Nanobody mutations against a Pseudomonas aeruginosa ADP-ribosyltransferase

The target, an ADP-ribosyltransferase from Pseudomonas aeruginosa: AFEKSGQAEQVVKTFRGTRGGDAFNAVEEGKVGHDDGYLSTSLNPGVARSFGQGTISTVFGRSGIDVSGISNYKKEKEILYNKETDMRVLLSASDEQGVTRRVLEEAA

The starting nanobody, numbered sequentially rather than by an antibody scheme: EVKLVESGGGLVQPGGSLRLSCAASGSISIFAIIGWYRQTPGKQRDLVADIILEDLLNYGDSVKGRFTISRDNTKNTVYLQMNSLKPEDTAVYYCYGVRLSYGAYWGQGTQVTVSS

In silico complex, binder last:
């Protein structure tokens, strides 16, 4: 389990792209939800490029852990959030091409 | 409550330029994201441009290279400079901001029409 002692003083912005929807599809704007699993994000905004009918998320949080030192994907600067980390959906908007843009904020 | 008010819309010929302004009634530094969406009747809103945490600029693919977003914290205003306008840029342009812990804020919109 993750421990949150020493949590970052500043909010960290990270990015995530998925094909299709994600765990936050059913979460109304302003409400809190979570992914049952780990939430993988990146400091690199290019990782979140659209995947056709996918989801592009901007994630603001403080408890994510930099796993680039132990990841096969070191160039991606992966920031991992623990399982079931609560996130508030600040914005969800879909465009004409079916791509959903979402903004998430880690809930206290 | 902070409000966002757009100005600068209007009618312009193809190839022309417009500059949109979005004035906040308070500090724009409270917004983690601030920028512009646009909407054509009967369609969904599309991202035009935004600024994340004052230094990351994003642009929609159809406007990249033609539009420039900027902000002036002393005037609590965000700007959208629109050059080389095309008929397809005709839309209502909305200023928006995302405030951490509070959510999204939207202006009332300003019409931009690109037509001969």
């Amino acid at each position: 389990a993750f421990e949150k002692s020493g949590q970052a003083e500043q909010v960290v912005k990270t990015f995530r792209g998925t094909r299709g929807g994600d765990a936050f599809n059913a979460v109304e704007e302003g409400k809190v939800g979570h992914d049952d699993g780990y939430l993988s994000t990146s400091l690199n905004p290019g990782v979140a490029r659209s995947f056709g009918q996918g989801t592009i998320s901007t994630v603001f949080g403080r408890s994510g852990i930099d796993v680039s030192g132990i990841s096969n994907y070191k160039k991606e600067k992966e920031i991992l959030y623990n399982k079931e980390t609560d996130m508030r959906v600040l914005l969800s908007a879909s465009d004409e091409q079916g791509v959903t843009r979402r903004v998430l904020e880690e809930a206290a | 409550e902070v409000k966002l008010v757009e100005s600068g819309g209007g009618l312009v010929q193809p190839g022309g330029s417009l500059r949109l302004s979005c004035a906040a009634s308070g500090s724009i530094s409270i917004f983690a994201i601030i920028g512009w969406y646009r909407q054509t009747p009967g369609k969904q809103r599309d991202l035009v441009a935004d600024i994340i945490l004052e230094d990351l600029l994003n642009y929609g693919d159809s406007v990249k290279g033609r539009f420039t977003i900027s902000r002036d914290n002393t005037k609590n205003t965000v700007y959208l400079q629109m050059n080389s306008l095309k008929p397809e840029d005709t839309a209502v342009y909305y200023c928006y901001g995302v405030r951490l812990s509070y959510g999204a804020y939207w202006g009332q919109g300003t019409q931009v029409t690109v037509s001969s």

All structures and binding effects here are computed predictions, not experimental measurements.

1. Problem: The starting nanobody is our working design, the best so far. What does Y96S, at the base of CDR3, do to it? Solution: Predicted affinity is lower, so the mutation is dropped. The tyrosine only grazes target L91, and with serine the model finds no reliable placement for the binder. So faint a contact does not explain the loss.

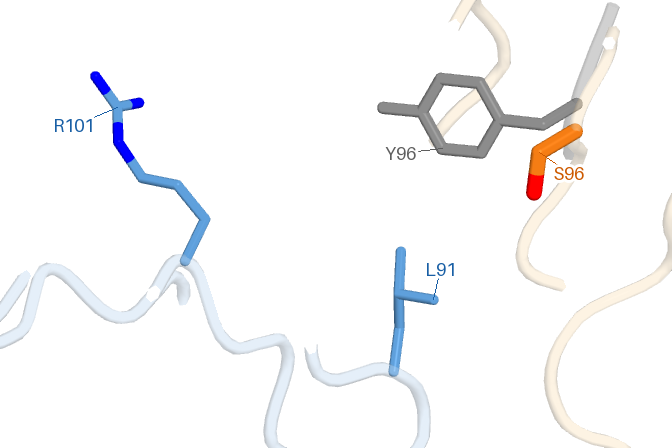
Y96S near target L91 and R101, with the old side chain gray, the new one orange and target residues blue. The close-ups each come from a single predicted structure, whose polar contacts are dashed; the text counts only contacts that most of the models share.

2. Problem: What follows from L57F in CDR2? Solution: Predicted affinity is about the same, and the working design keeps its leucine. Neither side chain makes lasting contact with the target, so in this pose the aromatic ring appears to add nothing.

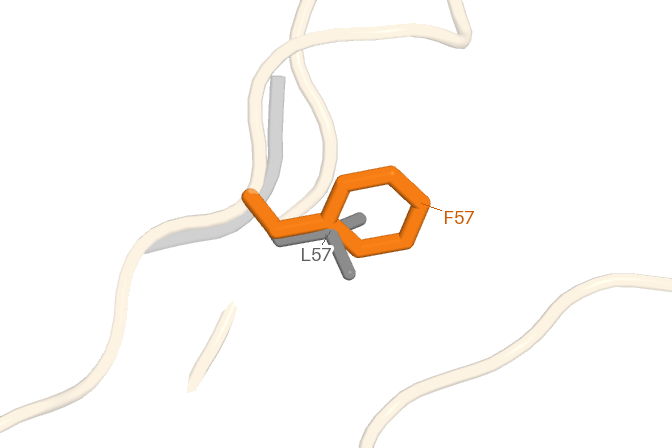
L57F, with no target residue close enough to be drawn.

3. Problem: How does the CDR2 charge reversal D50R fare? Solution: It has lower predicted affinity and is set aside. Binder D50 forms a salt bridge with target R101, whereas the variant cannot be placed with confidence. Arginine would put one positive charge opposite another, probably turning attraction into repulsion.

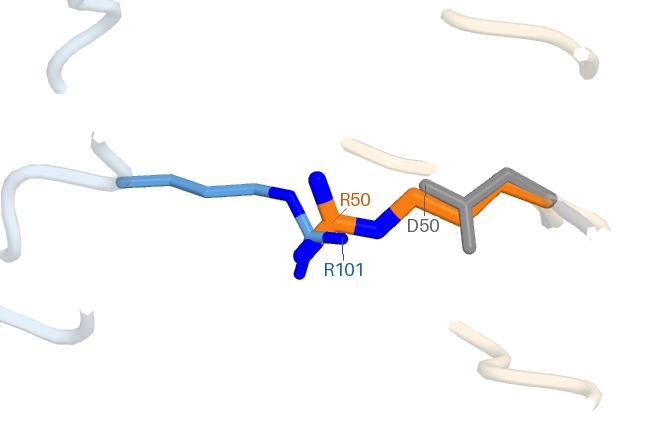
D50R and target R101, with the variant laid onto the earlier design's pose.

4. Problem: What happens with I52F, also in CDR2? Solution: Predicted affinity is much lower, and isoleucine stays. Binder I52 rests against target F60 and makes a backbone hydrogen bond to target K13. The variant's binding mode is uncertain, but a larger, rigid ring may crowd this spot and pull the backbone out of register.

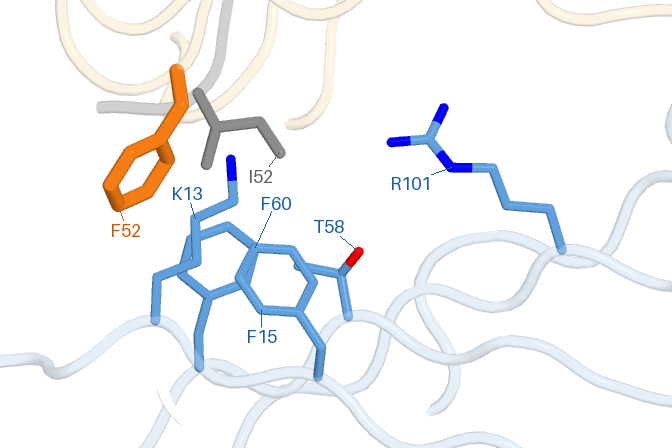
I52F among target K13, F15, T58, F60 and R101.

5. Problem: What is the effect of V98L in CDR3? Solution: The variant's predicted affinity is much lower, so it is discarded. Valine makes a hydrophobic contact with target L90, and the leucine variant yields no dependable pose. Both residues are nonpolar, which suggests that shape matters in this setting, though the contacts do not show how.

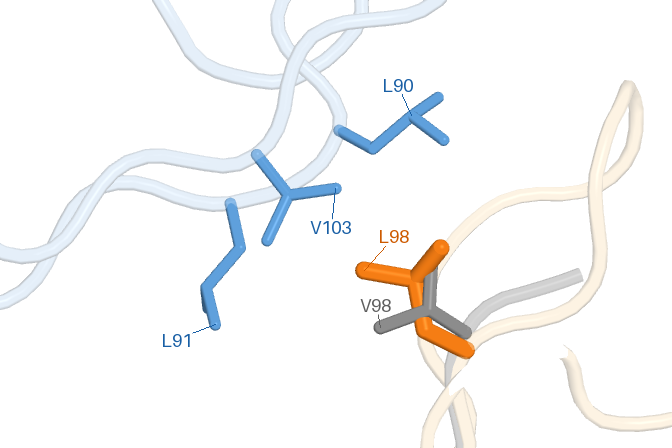
V98L beside target L90, L91 and V103.

6. Problem: How does the design respond to I33V in CDR1? Solution: Predicted affinity comes out lower, and I33 is retained. It lies against target F60 and V103, a nonpolar patch on the strands. Valine is shorter by one carbon and may cover the patch less fully, although the variant's pose is too uncertain to confirm this.

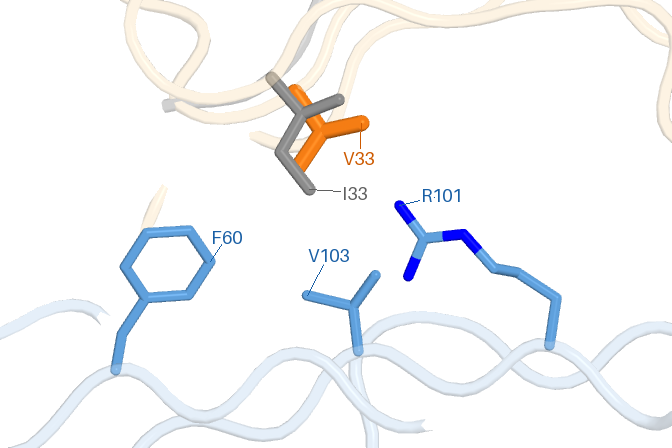
I33V with target F60, R101 and V103.

7. Problem: What if L53I and L56R in CDR2 are combined with L100Y and A104V in CDR3? Solution: Predicted affinity is much lower, and none is kept. In the working design, L53 touches target K13 and F60, L56 meets target F15, L100 lies against target V11, F60 and E105, and A104 brushes target L90 and L91. The variant has no settled placement. Several nonpolar contacts change in shape or charge at once, so no single mutation can be blamed.

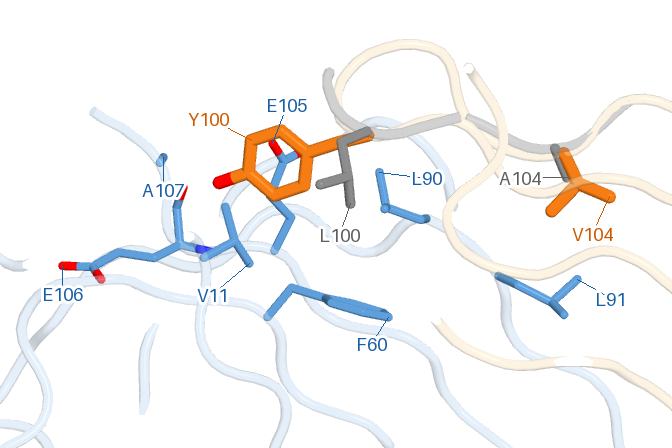
L100Y and A104V with target V11, F60, L90, L91, E105, E106 and A107, the variant laid onto the earlier design's pose.

8. Problem: What comes of I33V and I34V in CDR1 together with S101G and Y102R in CDR3? Solution: The set gives lower predicted affinity and is not adopted. Binder I34 and Y102 have no stable target contacts, but binder S101 hydrogen-bonds to target E105 through both backbone and side chain. Glycine removes the hydroxyl, and I33V is already unfavorable alone. With no trustworthy pose for the variant, their shares remain unknown.

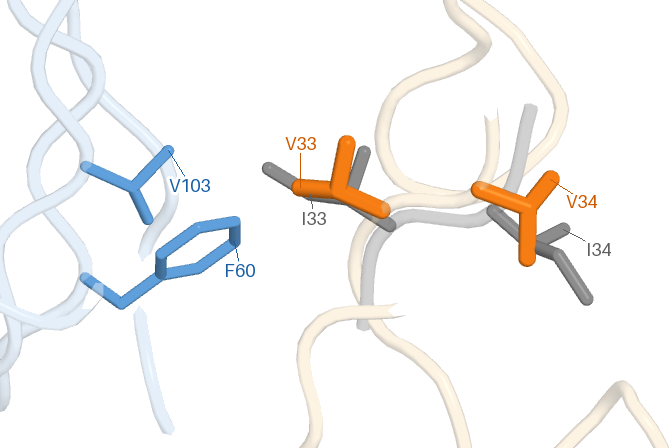
I33V and I34V near target F60 and V103.

9. Problem: Where does L53I in CDR2, with Y96F, L100E and S101N in CDR3, leave the design? Solution: Predicted affinity is lower, the pose is unresolved, and the working design stands. L100E puts a negative charge where leucine meets target V11, F60 and the acidic E105, a plausible mismatch. Yet the other mutations also alter residues that touch target K13, F60, L91 and E105, so the cause is not isolated.

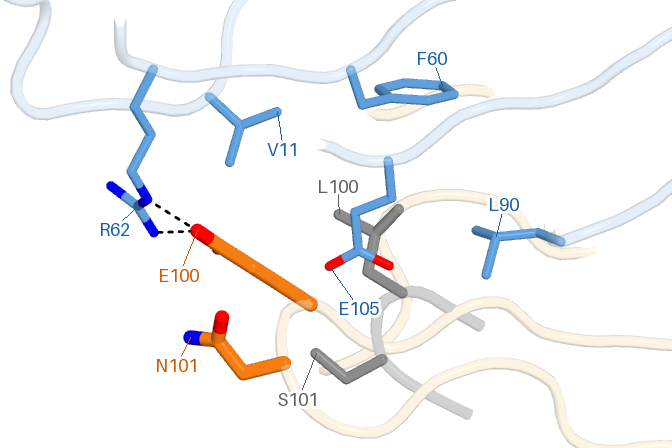
L100E and S101N with target V11, F60, R62, L90 and E105.

10. Problem: What does L53D in CDR2 do on its own? Solution: Predicted affinity is much higher, and this variant becomes the working design. Leucine sits against target K13 and F60. Aspartate gives up F60 but stays against K13 and forms a salt bridge with it. Binder L47 also loses contact with target R101. Pairing the lysine's positive charge is evidently worth more than the contacts surrendered.

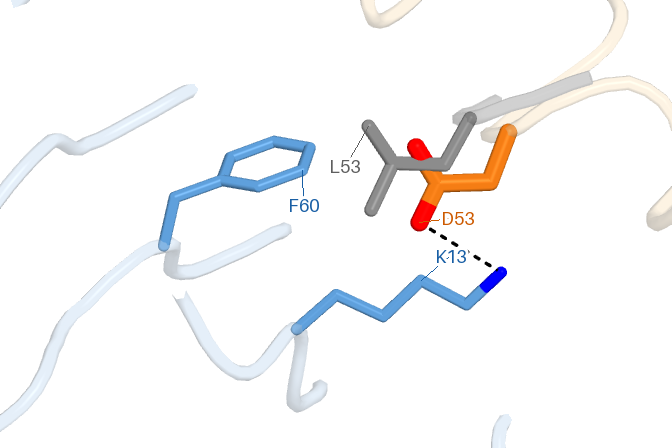
L53D beside target K13 and F60.

11. Problem: With D53 in place, what is the result of L100V in CDR3? Solution: Much lower predicted affinity rules it out. Binder L100 now contacts target F60 and E105, while the valine variant cannot be positioned reliably. The shorter side chain may fail to reach across this surface.

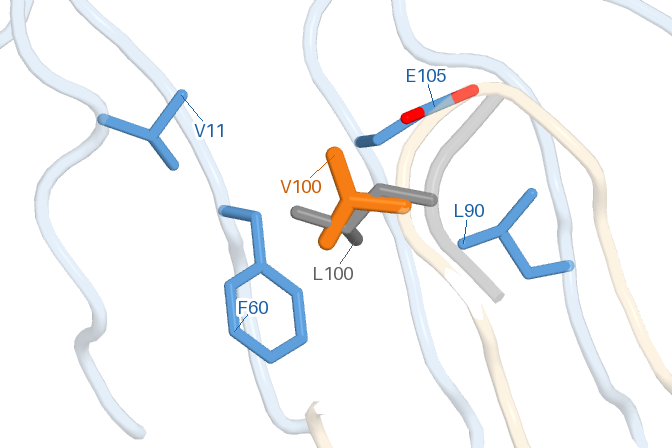
L100V with target V11, F60, L90 and E105.

12. Problem: How do I34V in CDR1, L56Y in CDR2, and V98L and S101G in CDR3 perform together? Solution: Predicted affinity is lower, so all are dropped. Binder position 34 stays out of contact, and Y56 meets target F15 and P45 just as leucine does. Binder L98 adds target V103 to its contacts with L90 and L91, so leucine can fit here. Binder G101 keeps the backbone hydrogen bond to target E105 but loses the side-chain one. Elsewhere, binder Y37 and Y96 settle against target L91 and binder K43 forms a salt bridge with target E96, while binder Q44 lets go of target D95 and E96. The lost hydrogen bonds may outweigh the gains, but no mutation is isolated.

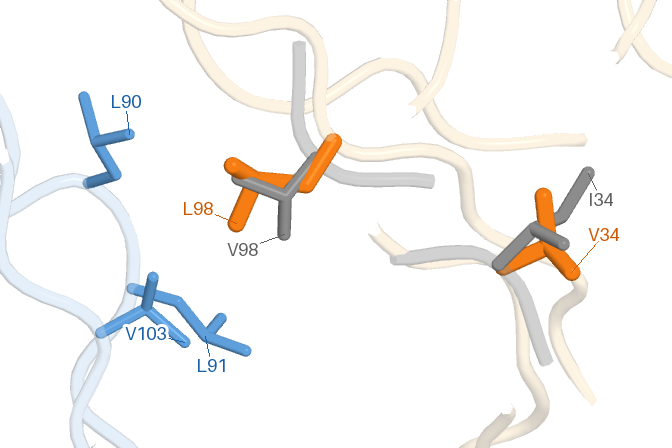
V98L and I34V, with target L90, L91 and V103.

13. Problem: What about F31L and I34V in CDR1, plus D53L and L56P in CDR2? Solution: Here predicted affinity is much lower, and the working design is unchanged. Binder F31 and I34 have no persistent target contacts, and L56P replaces a leucine touching target F15 and P45. The variant's placement is uncertain. D53L removes the salt bridge to target K13 and reverses the gain of variant 10, making it a likely contributor.

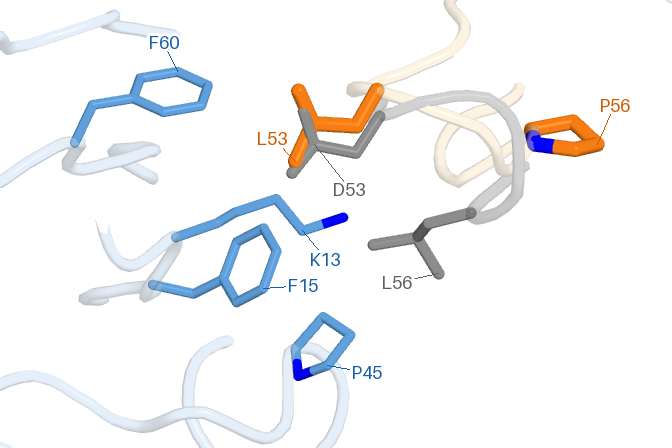
D53L and L56P with target K13, F15, P45 and F60.

14. Problem: How does L100Y in CDR3 behave alone? Solution: Its predicted affinity is much lower, and leucine remains. The leucine's contacts with target F60 and E105 give way to an unresolved pose. Since valine also fares poorly, the site seems to need an intermediate size, with tyrosine probably too bulky.

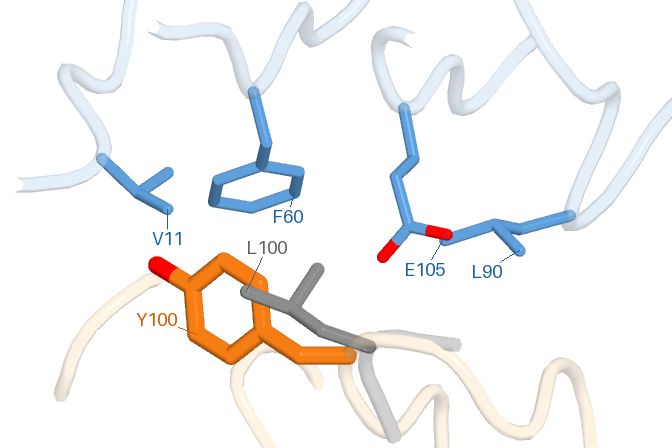
L100Y with target V11, F60, L90 and E105.

15. Problem: What happens when D50L in CDR2 joins R99D, L100I and G103D in CDR3? Solution: Predicted affinity is much lower, and nothing is carried forward. D50L removes the charge that pairs with target R101, and L100I reshapes the side chain against target F60 and E105. Binder R99 and G103, which only skim target L90, both become acidic. The missing salt bridge is a reasonable suspect, but the model offers no firm pose and the effects cannot be separated.

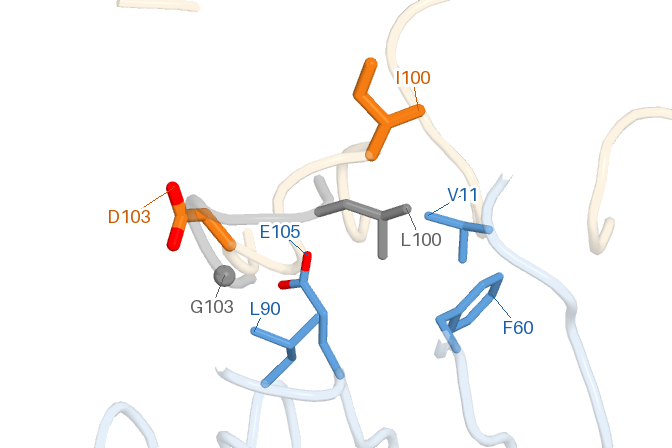
L100I and G103D with target V11, F60, L90 and E105, the variant laid onto the earlier design's pose.

16. Problem: What does L56N in CDR2 do alongside V98L, S101H and A104N in CDR3? Solution: The combination has much lower predicted affinity and is abandoned. Polar asparagines replace binder L56, against target F15 and P45, and binder A104, at the edge of target L90 and L91. Histidine replaces the serine bonded to target E105, and V98L alters the contact with target L90 and L91. Any of these could contribute, and the binding mode is left in doubt.

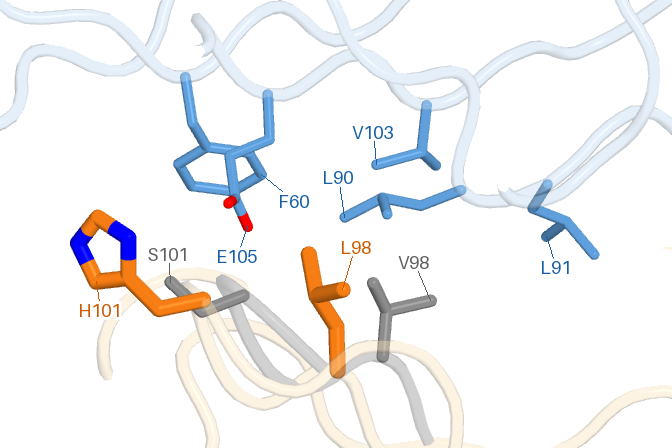
V98L and S101H with target F60, L90, L91, V103 and E105.

17. Problem: What results from L56P, L57F and N58Y in CDR2, with Y96S in CDR3? Solution: Predicted affinity is higher, and all four enter the working design. The pose shifts. Binder P56 gives up target F15 and P45, and binder S96 loses the tyrosine's faint contacts with target L91 and R101. Positions 57 and 58, previously unengaged, now reach the target: F57 nestles among its F15, P45, R49, I56 and R101, while Y58 lies against its I56 and D95 and hydrogen-bonds to D95. In the framework, binder R38 gains a salt bridge with target E96, and binder D46 meets target D95 but nears the like charge of E96. Binder K43 and Q44 lose contacts with this acidic pair. The new aromatic contacts plausibly drive the gain, yet L57F alone is neutral and Y96S alone unfavorable on the starting design, so credit belongs to the combination.

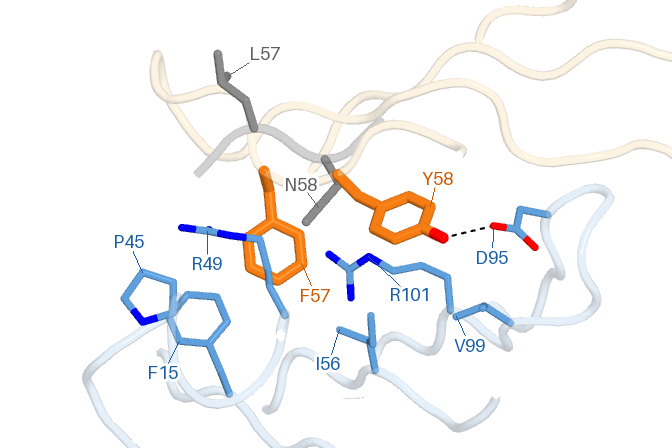
L57F and N58Y with target F15, P45, R49, I56, D95, V99 and R101, the old binder laid onto the new pose.

18. Problem: What is the outcome of I33V in CDR1 with D53L, P56S and F57L in CDR2? Solution: Predicted affinity is much lower, so the working design holds. Binder L53 touches target K13 and F60 without the salt bridge, and L57 loses all the ring's contacts. Binder V33 trades target T58 for F60 while keeping V103, and S56 merely brushes target K13, F15 and P45. Binder L47 and Y58 no longer rest on target D95, nor binder V98 on target V103. A new salt bridge from binder D55 to target K13 and a contact from binder W106 to target L91 do not compensate. Losing D53 and F57 probably matters most, though neither is isolated here.

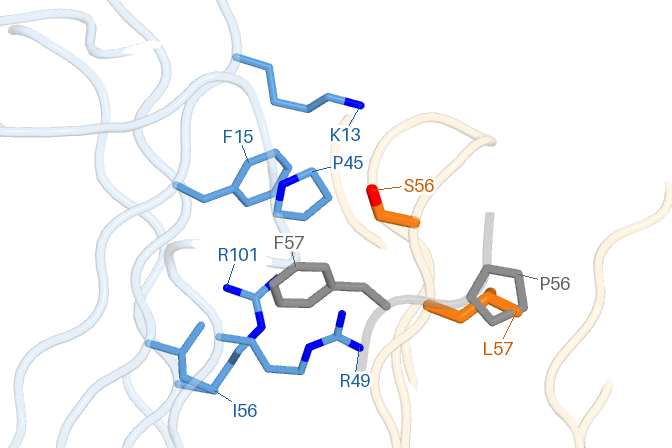
F57L and P56S with target K13, F15, P45, R49, I56 and R101.

19. Problem: What does L100I in CDR3 do by itself? Solution: Predicted affinity is essentially unchanged, and leucine is kept. Isoleucine makes the same contacts with target F60 and E105. It matches leucine in size and hydrophobicity, supporting the size preference inferred from valine and tyrosine, although those belong to an earlier working design.

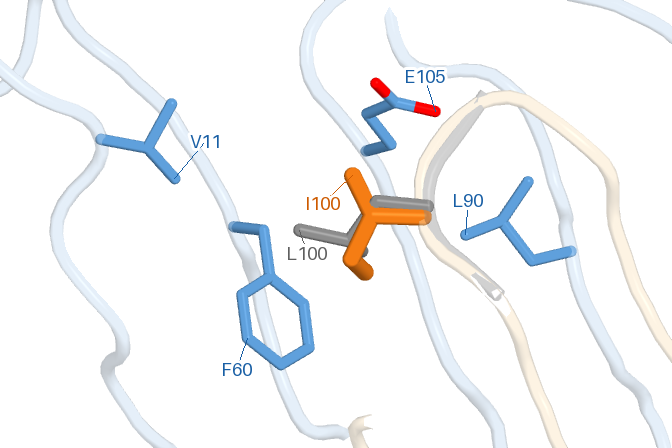
L100I with target V11, F60, L90 and E105.

The best design overall is variant 17, carrying L53D, L56P, L57F, N58Y and Y96S. Its predicted affinity is much higher than that of the starting nanobody, and its interface is modelled with confidence.

Final sequence: EVKLVESGGGLVQPGGSLRLSCAASGSISIFAIIGWYRQTPGKQRDLVADIIDEDPFYYGDSVKGRFTISRDNTKNTVYLQMNSLKPEDTAVYYCSGVRLSYGAYWGQGTQVTVSS

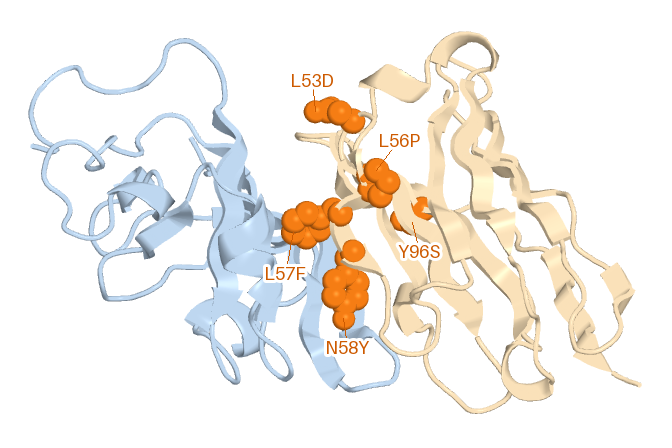
The whole final complex, with the target pale blue, the binder pale orange and side chains that differ from the start as orange spheres.

What does this target want from a binder? The predictions favor acidic side chains opposite its basic residues: binder D53 for target K13, the clearest single gain, and binder D50 for target R101. They also favor closely fitted nonpolar residues along its strands: binder I33 against target T58 and V103, I52 against K13 and F15, V98 against L90, L91 and V103, and leucine or isoleucine at binder position 100 against F60 and E105. Binder S101 supplies hydrogen bonds to target E105.

Aromatic residues at binder positions 57 and 58 are favored in company with P56 and S96, with F57 reaching between the target's strands and its helical P45 and R49, and Y58 bonding to target D95. The framework also takes part, with binder R38 and S62 engaging target E96 and binder L47 making a backbone hydrogen bond with target S94, though no variant mutates these positions.

The predictions argue against a positive charge at binder position 50, a return to leucine at 53, phenylalanine at 52, and valine or tyrosine at 100. Even the conservative mutations I33V and V98L lower predicted affinity on their own, so hydrophobicity appears to be useful here only when size and shape also suit the site.